# Nanobody mutations against a Halobacteriovorax heavy-metal-associated domain-containing protein

The target is a heavy-metal-associated domain-containing protein from Halobacteriovorax.

Target sequence: MKKIILLLTFLISVSIQADNTVTKDYYVKGMTCGGCILGVKVALKKAEGVQFLDQNVSVGIARIKFNEKQYNGEETDCNASRAIEKYTEYKVFLDKAHKKLACNQL

Starting nanobody, numbered sequentially along the chain: DVQLQESGGGLVQAGGSLRLSCAASGSITSMAILGWWRQAPGKEREFVARIDSSGVTLLADSVKGRFTISIDSAENTLALQMNRLKPEDTAVYYCFAIYDDIYWGQGTQVTVSS

Structure prediction before any mutation:
Amino acid sequence: MKKIILLLTFLISVSIQADNTVTKDYYVKGMTCGGCILGVKVALKKAEGVQFLDQNVSVGIARIKFNEKQYNGEETDCNASRAIEKYTEYKVFLDKAHKKLACNQL
Amino acid sequence: DVQLQESGGGLVQAGGSLRLSCAASGSITSMAILGWWRQAPGKEREFVARIDSSGVTLLADSVKGRFTISIDSAENTLALQMNRLKPEDTAVYYCFAIYDDIYWGQGTQVTVSS
């Protein structure tokens, strides 16, 4: 009885301490310069319809950190893609080879 | 804080040319992205052209071969050369810039008569 209760409490405690964040890498075709990084950062910061905890943008990659409530799969990937593309016109992919668009929706 | 002001709009016959200019209150060469958008009556604002900080240009398919985007660093202006204008090019043209924020000009009217 006491050993089973201790195991249950331990499992519950471990679950409560788990980090509920998602980190996504978006590959941005054409982003080859330092000034281009700023353009993508500002586009993400000022975009409507996408919320995130943090962003780390480097040449060719926008890395975005979401909490669980902010990330819902393809819809979020599309919103992030639209945010970047709207003012920069850089196309956004889920893969480094630029074969899979982040947004398949029209 | 960056202020943008367009000039060079007007009325032109189809097949004609116009040159738009955009003056900036800050150094135009410091901007991450500079460009032009347009809005026709009853339509959403649409992309026309942009130039990034490495000088790489992109034009909308509808204007490729007719429009040229450029920077004049000596005059601190962004330019849009518009050739072989069509009635479909009729719109308010907006200069935009990305620096620490996204900035828009007030727009200049371009009207192309048939």
């Amino acid at each position: 009885m006491k050993k089973i209760i201790l195991l249950l409490t331990f499992l519950i405690s471990v679950s409560i301490q788990a980090d509920n964040t998602v980190t996504k890498d978006y590959y941005v075709k054409g982003m080859t310069c330092g000034g281009c990084i700023l353009g993508v950062k500002v586009a993400l910061k000022k975009a409507e319809g996408v919320q995130f905890l943090d962003q780390n943008v480097s040449v060719g990659i926008a890395r975005i950190k979401f909490n669980e409530k902010q990330y819902n799969g393809e819809e979020t990937d599309c919103n992030a893609s639209r945010a970047i593309e709207k003012y920069t016109e850089y196309k956004v992919f889920l893969d480094k080879a630029h074969k899979k668009l982040a947004c398949n929706q029209l | 804080d960056v202020q943008l002001q367009e000039s060079g709009g007007g009325l032109v016959q189809a097949g004609g040319s116009l040159r738009l200019s955009c003056a900036a209150s800050g150094s135009i060469t410091s901007m991450a992205i500079l460009g032009w958008w347009r809005q026709a009556p009853g339509k959403e604002r649409e992309f026309v052209a942009r130039i990034d900080s490495s000088g790489v240009t992109l034009l909308a398919d509808s204007v490729k071969g007719r429009f040229t985007i450029s920077i004049d660093s000596a005059e601190n202006t962004l330019a849009l050369q518009m050739n072989r204008l069509k009635p479909e090019d009729t719109a308010v043209y907006y200069c935009f810039a990305i620096y620490d924020d996204i900035y828009w000009g007030q727009g200049t009217q371009v009207t192309v008569s048939s």

All structures and outcomes described here are computed predictions, not measurements.

## 1. Candidate D100E

Binder D100, in CDR3, only grazes target V42, and D100E lengthens its acidic side chain by one carbon. With D100E included, the binder is predicted to track the starting design closely. E100 remains at the margin of V42, so the extra reach apparently finds nothing useful. The starting design remains the parent, the best design so far and the basis for the next mutation.

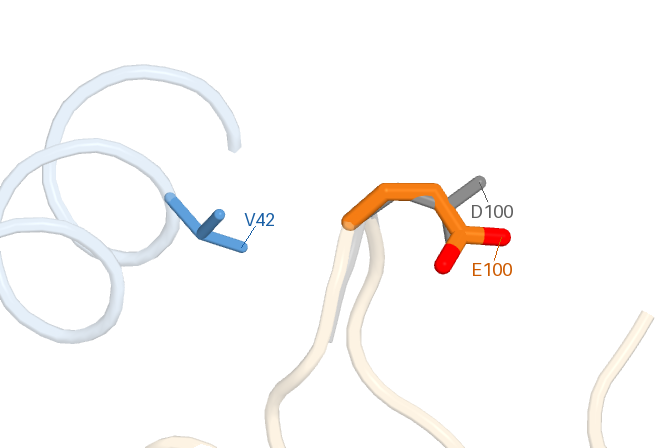
D100E beside target V42, with the old side chain in gray, the new one in orange and the target residue in blue. These views use one predicted model apiece and draw its polar contacts as dashes; the text counts only contacts that most of the models share.

## 2. Candidate A32G

A32G removes the methyl group with which binder A32, in CDR1, rests against the helical target residue L38. The mutation compromises predicted affinity and is dropped. The candidate cannot be placed reliably on the target, so its contacts are unknown. Loss of a small hydrophobic contact and a more flexible loop are both plausible causes.

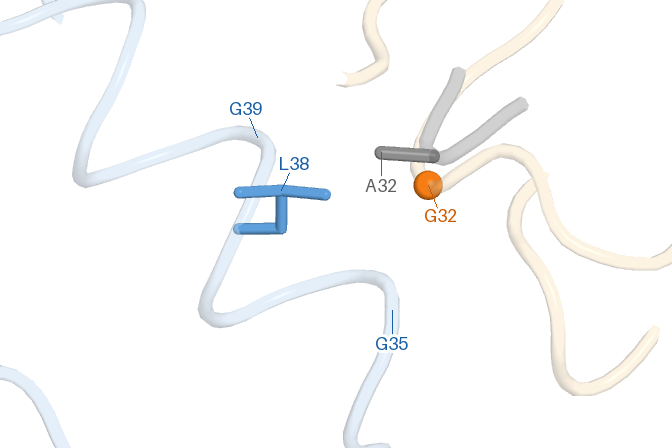
A32G with target G35, L38 and G39.

## 3. Candidate D100I

D100I puts a hydrophobic side chain where the binder's aspartate skirts target V42. It leaves the nanobody an about equally good binder in the prediction, and the parent is retained. I100 makes no more of V42 than either acid does, which suggests that this position is too peripheral for its charge to matter much.

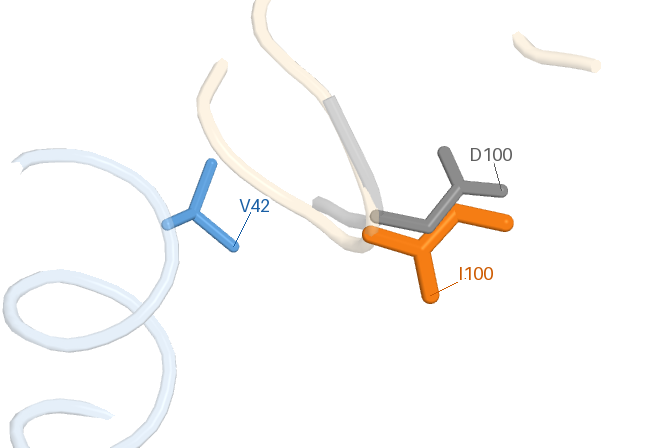
D100I with target V42.

## 4. Candidate L58S

Binder L58, in CDR2, lies against E89 in a target loop, and L58S makes it small and polar. As long as L58S is included, the binder is expected to underperform the parent, so leucine stays. No dependable model of the complex emerges. One possibility is that a hydroxyl, which is costly to strip of water, suits this spot less well than a nonpolar group.

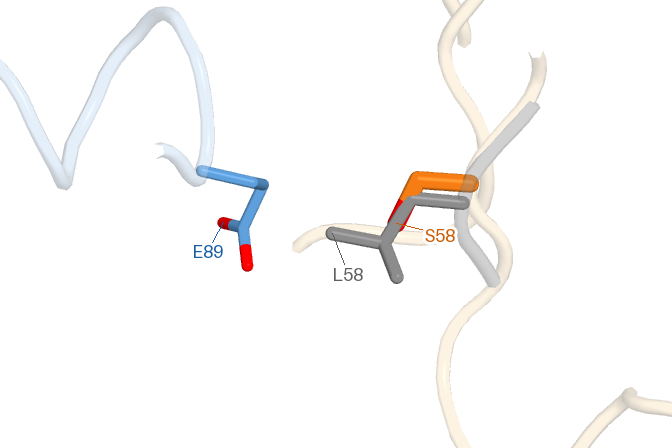
L58S with target E89.

## 5. Candidate S54P

S54P introduces proline into CDR2, where binder S54 contacts the target loop residue C33. The mutation lowers computed affinity and is not kept. The binding geometry is uncertain, but the proline ring restricts the backbone and removes its amide hydrogen, either of which could disturb the loop.

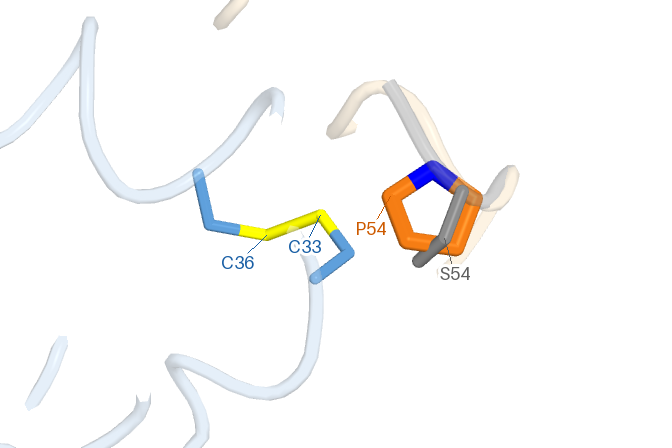
S54P with target C33 and C36.

## 6. Candidate S54G

S54G removes the same serine side chain from beside target C33. This leaves the nanobody a stronger predicted binder, and the candidate becomes the parent. G54 only brushes target C33 and C36, so added packing at this position is an unlikely explanation. Glycine may instead relieve crowding or allow CDR2 a more favorable backbone conformation.

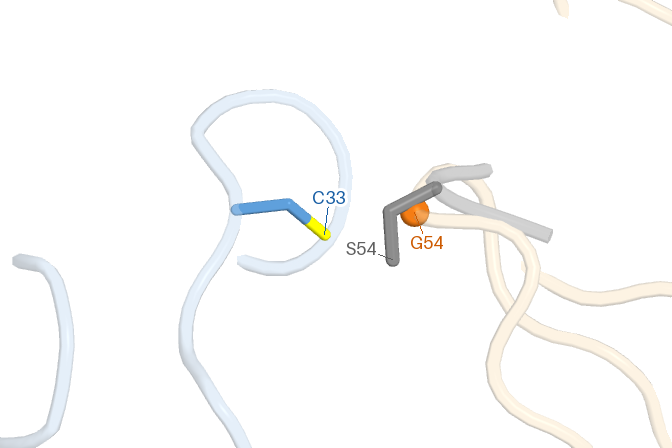
S54G with target C33.

## 7. Candidate R50K

Binder R50, in CDR2, donates a hydrogen bond to the backbone of target T88. R50K keeps the positive charge but replaces the guanidinium group with an amine. With R50K present, the binder is predicted to fall short of the parent, and arginine is retained.

K50 still bonds to the T88 backbone and lies against T88 and E89. Elsewhere, however, binder S53 loses both its contact with target G35 and its hydrogen bond to the C36 backbone. The shorter lysine may keep its own bond only by shifting the rest of CDR2.

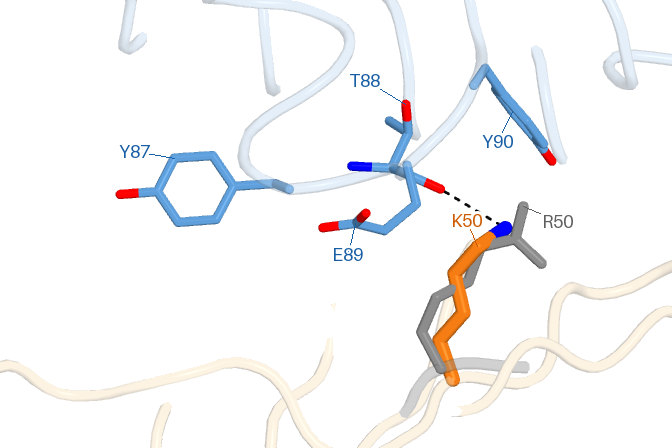
R50K with target Y87, T88, E89 and Y90.

## 8. Candidate Y99I

In the parent, binder Y99 of CDR3 leans on target L38, and Y99I exchanges its ring for a branched aliphatic group. The mutation compromises modelled affinity and is discarded. I99 has only glancing contact with target L38 and V42. That change need not be the cause, since branching next to the backbone may itself suit this loop poorly.

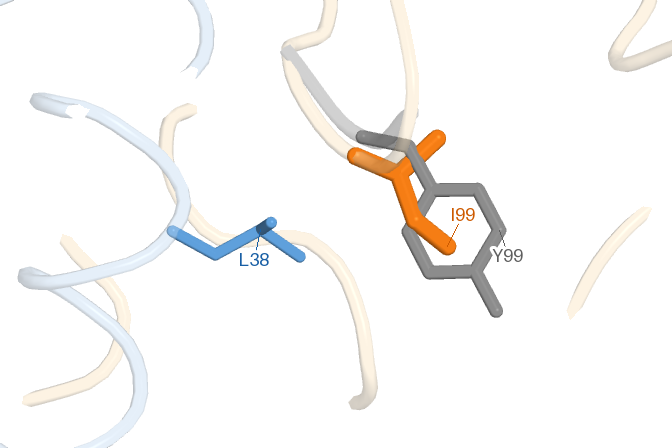
Y99I with target L38.

## 9. Candidate I33P

I33P places proline in CDR1, where the parent's I33 lightly touches target Y87 and Y90. It leaves the nanobody a much weaker binder in the prediction and is not carried forward. No reliable arrangement of the two chains is found. Proline probably distorts the backbone where CDR1 runs into the framework strand, which could also displace neighboring interface residues.

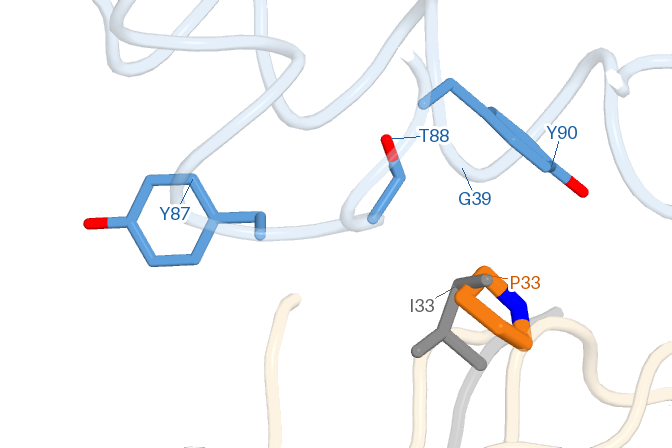
I33P with target G39, Y87, T88 and Y90.

## 10. Candidate G54V

G54V adds a branched side chain to binder G54, which sits at the edge of target C33 and C36. As long as G54V is included, the binder is expected to underperform the parent by a wide margin, so glycine stays. The complex is too uncertain for contacts to be assigned. Taken with the serine and proline results, this suggests that position 54 needs minimal bulk, backbone freedom or both.

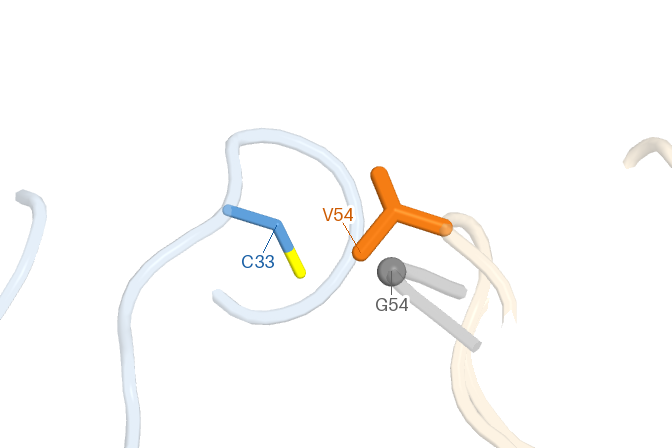
G54V with target C33.

## 11. Candidate S53A

Binder S53, in CDR2, sits against target G35 and hydrogen-bonds to the backbone of C36. S53A removes its hydroxyl. The mutation boosts predicted affinity and joins S54G in the parent.

A53 keeps the G35 contact but gives up the hydrogen bond. Because glycine leaves the surface of the target helix exposed, a methyl group may fit closely there, while the serine's bond may not have repaid the cost of burying a polar group.

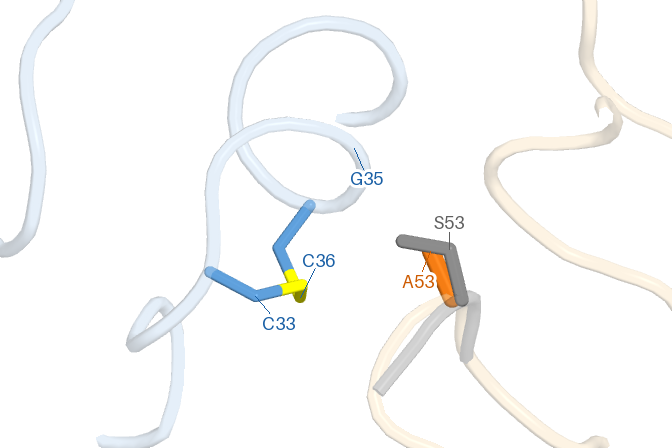
S53A with target C33, G35 and C36.

## 12. Candidate A53V

A53V enlarges the binder side chain that now faces target G35. It leaves the nanobody a weaker predicted binder, and alanine is kept. V53 reaches both G35 and C36, but binder D52 stops packing against target Y90 while binder R50 begins to. The added bulk appears to shift CDR2 into a less favorable fit, despite the extra local contact.

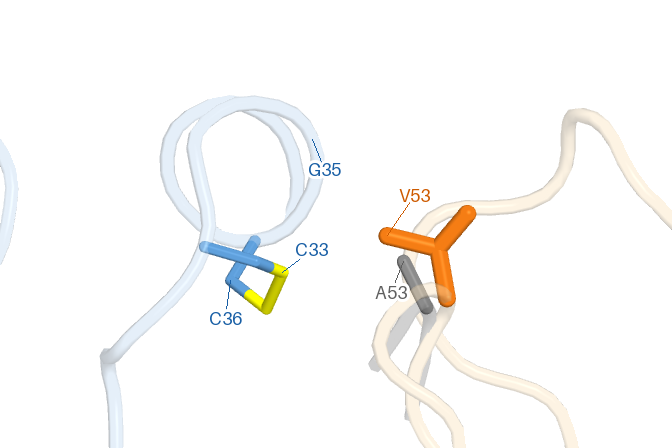
A53V with target C33, G35 and C36.

## 13. Candidate I33Y

In the current parent, binder I33 rests on target T88, and I33Y substitutes a large aromatic side chain. With I33Y included, the binder is predicted to underperform the parent, which keeps isoleucine.

Y33 contacts target C36, G39, T88 and Y90 and forms a hydrogen bond with Y90. At the same time, packing is lost between binder D52 and target Y90, and between binder F96 and target Y87. The ring probably acts as a wedge, making its own contacts at the expense of those of CDR2 and CDR3.

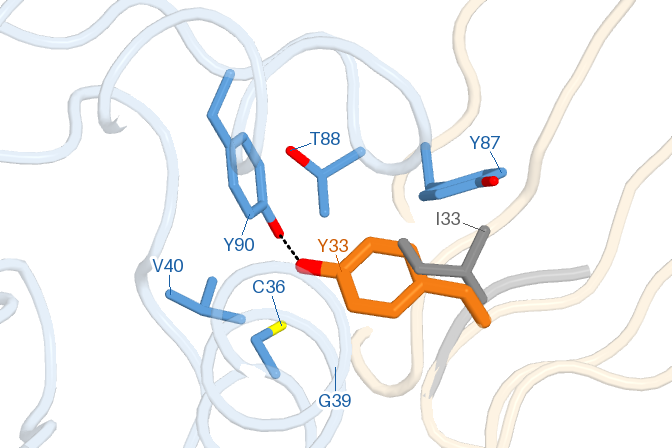
I33Y with target C36, G39, V40, Y87, T88 and Y90.

## 14. Candidate Y99Q

Y99Q replaces the binder tyrosine lying against target L38 with a flexible polar amide. The mutation largely spares computed affinity, and the parent is unchanged. Like isoleucine, Q99 only skims target L38 and V42, so these contacts do not explain the different outcomes. The loop may tolerate glutamine because it is unbranched near the backbone, although the two candidates also have different parents.

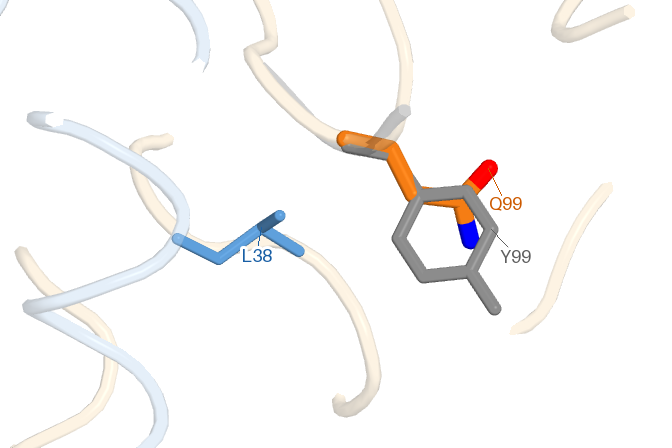
Y99Q with target L38.

## 15. Candidate R50S

R50S shortens the binder arginine that bonds to the target T88 backbone and, in this parent, also lies along E89. It leaves the nanobody a far weaker predicted binder and is rejected. The candidate has no trustworthy binding geometry. Serine is probably too short to reach T88, and it also lacks the positive charge that arginine and lysine both place near the acidic E89.

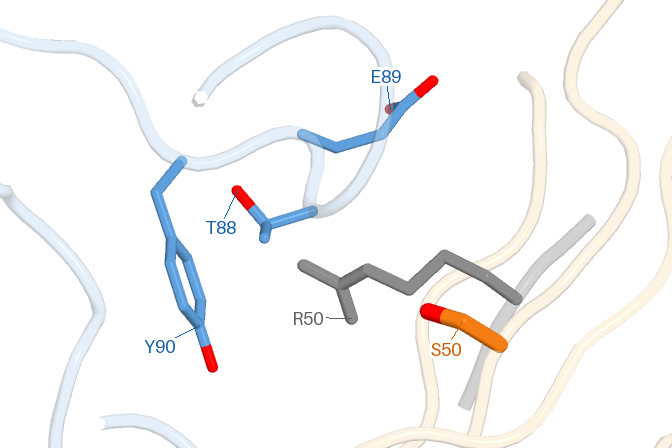
R50S with target T88, E89 and Y90.

## 16. Candidate I28V

Binder I28, in CDR1, makes no consistent contact with the target, and I28V trims it by one carbon. With I28V in place, the binder is expected to track the parent closely, and the mutation is not adopted. V28 likewise forms no lasting contact, as fits a conservative change outside the interface.

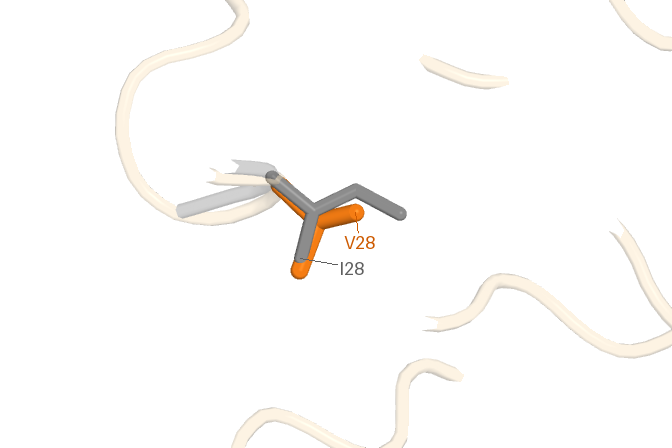
I28V, with no target residue close enough to be drawn.

## 17. Candidate L58A

L58A reduces the binder leucine that contacts target E89 to a methyl side chain. The mutation boosts predicted affinity and is carried forward. A58 still meets E89, so the contacts alone do not account for the gain. Alanine may preserve a nonpolar contact with less crowding than leucine and without serine's hydroxyl, though L58S arose from an earlier parent.

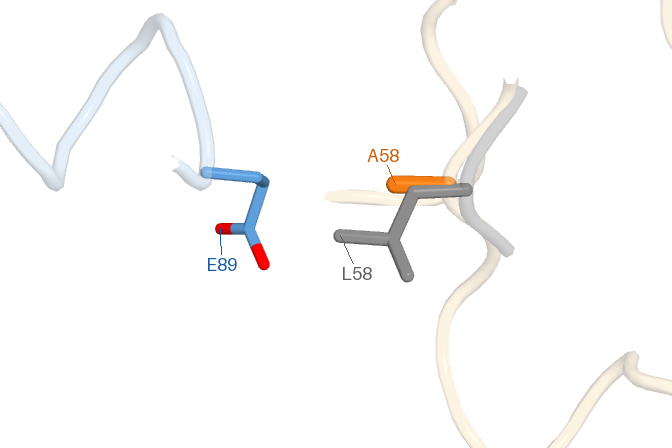
L58A with target E89.

## Final design and target preferences

The best design combines S53A, S54G and L58A, each of which makes a CDR2 residue smaller. It is predicted to bind far better than the starting nanobody, and its interface is modelled with moderate confidence.

Final sequence: DVQLQESGGGLVQAGGSLRLSCAASGSITSMAILGWWRQAPGKEREFVARIDAGGVTALADSVKGRFTISIDSAENTLALQMNRLKPEDTAVYYCFAIYDDIYWGQGTQVTVSS

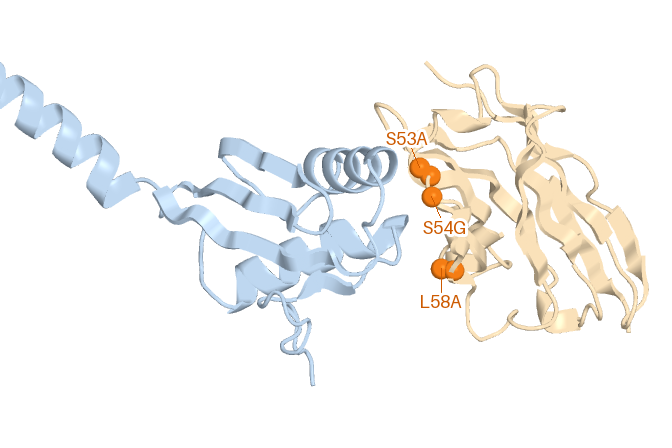
The final complex, with the target in pale blue, the binder in pale orange and the side chains that differ from the start as orange spheres.

In the modelled interface, binder W37, F96, I98, I102 and W104 gather around target Y87, binder F47 contacts target E89, and binder D101 forms a salt bridge with target K46. Binder D52 contacts target C36 and hydrogen-bonds to Y90. None of these binder positions is mutated here, so the case for their side chains rests on the predicted structure alone.

The predictions favor a compact CDR2, with alanine at 53 against target G35, glycine at 54 near target C33 and alanine at 58 against target E89. Position 50 is the exception, where the long arginine that reaches the target T88 backbone is preferred to both lysine and serine. In CDR1, they favor keeping alanine at 32 against target L38 and isoleucine at 33 against target T88. Binder positions 28 and 100 are indifferent to the mutations tried, and 99 accepts tyrosine or glutamine.

The predictions disfavor proline at binder positions 33 and 54, valine at 53 and 54, glycine at 32, serine at 58 and isoleucine at 99. They also disfavor tyrosine at 33, which, like valine at 53, gains contacts of its own while established ones are lost nearby.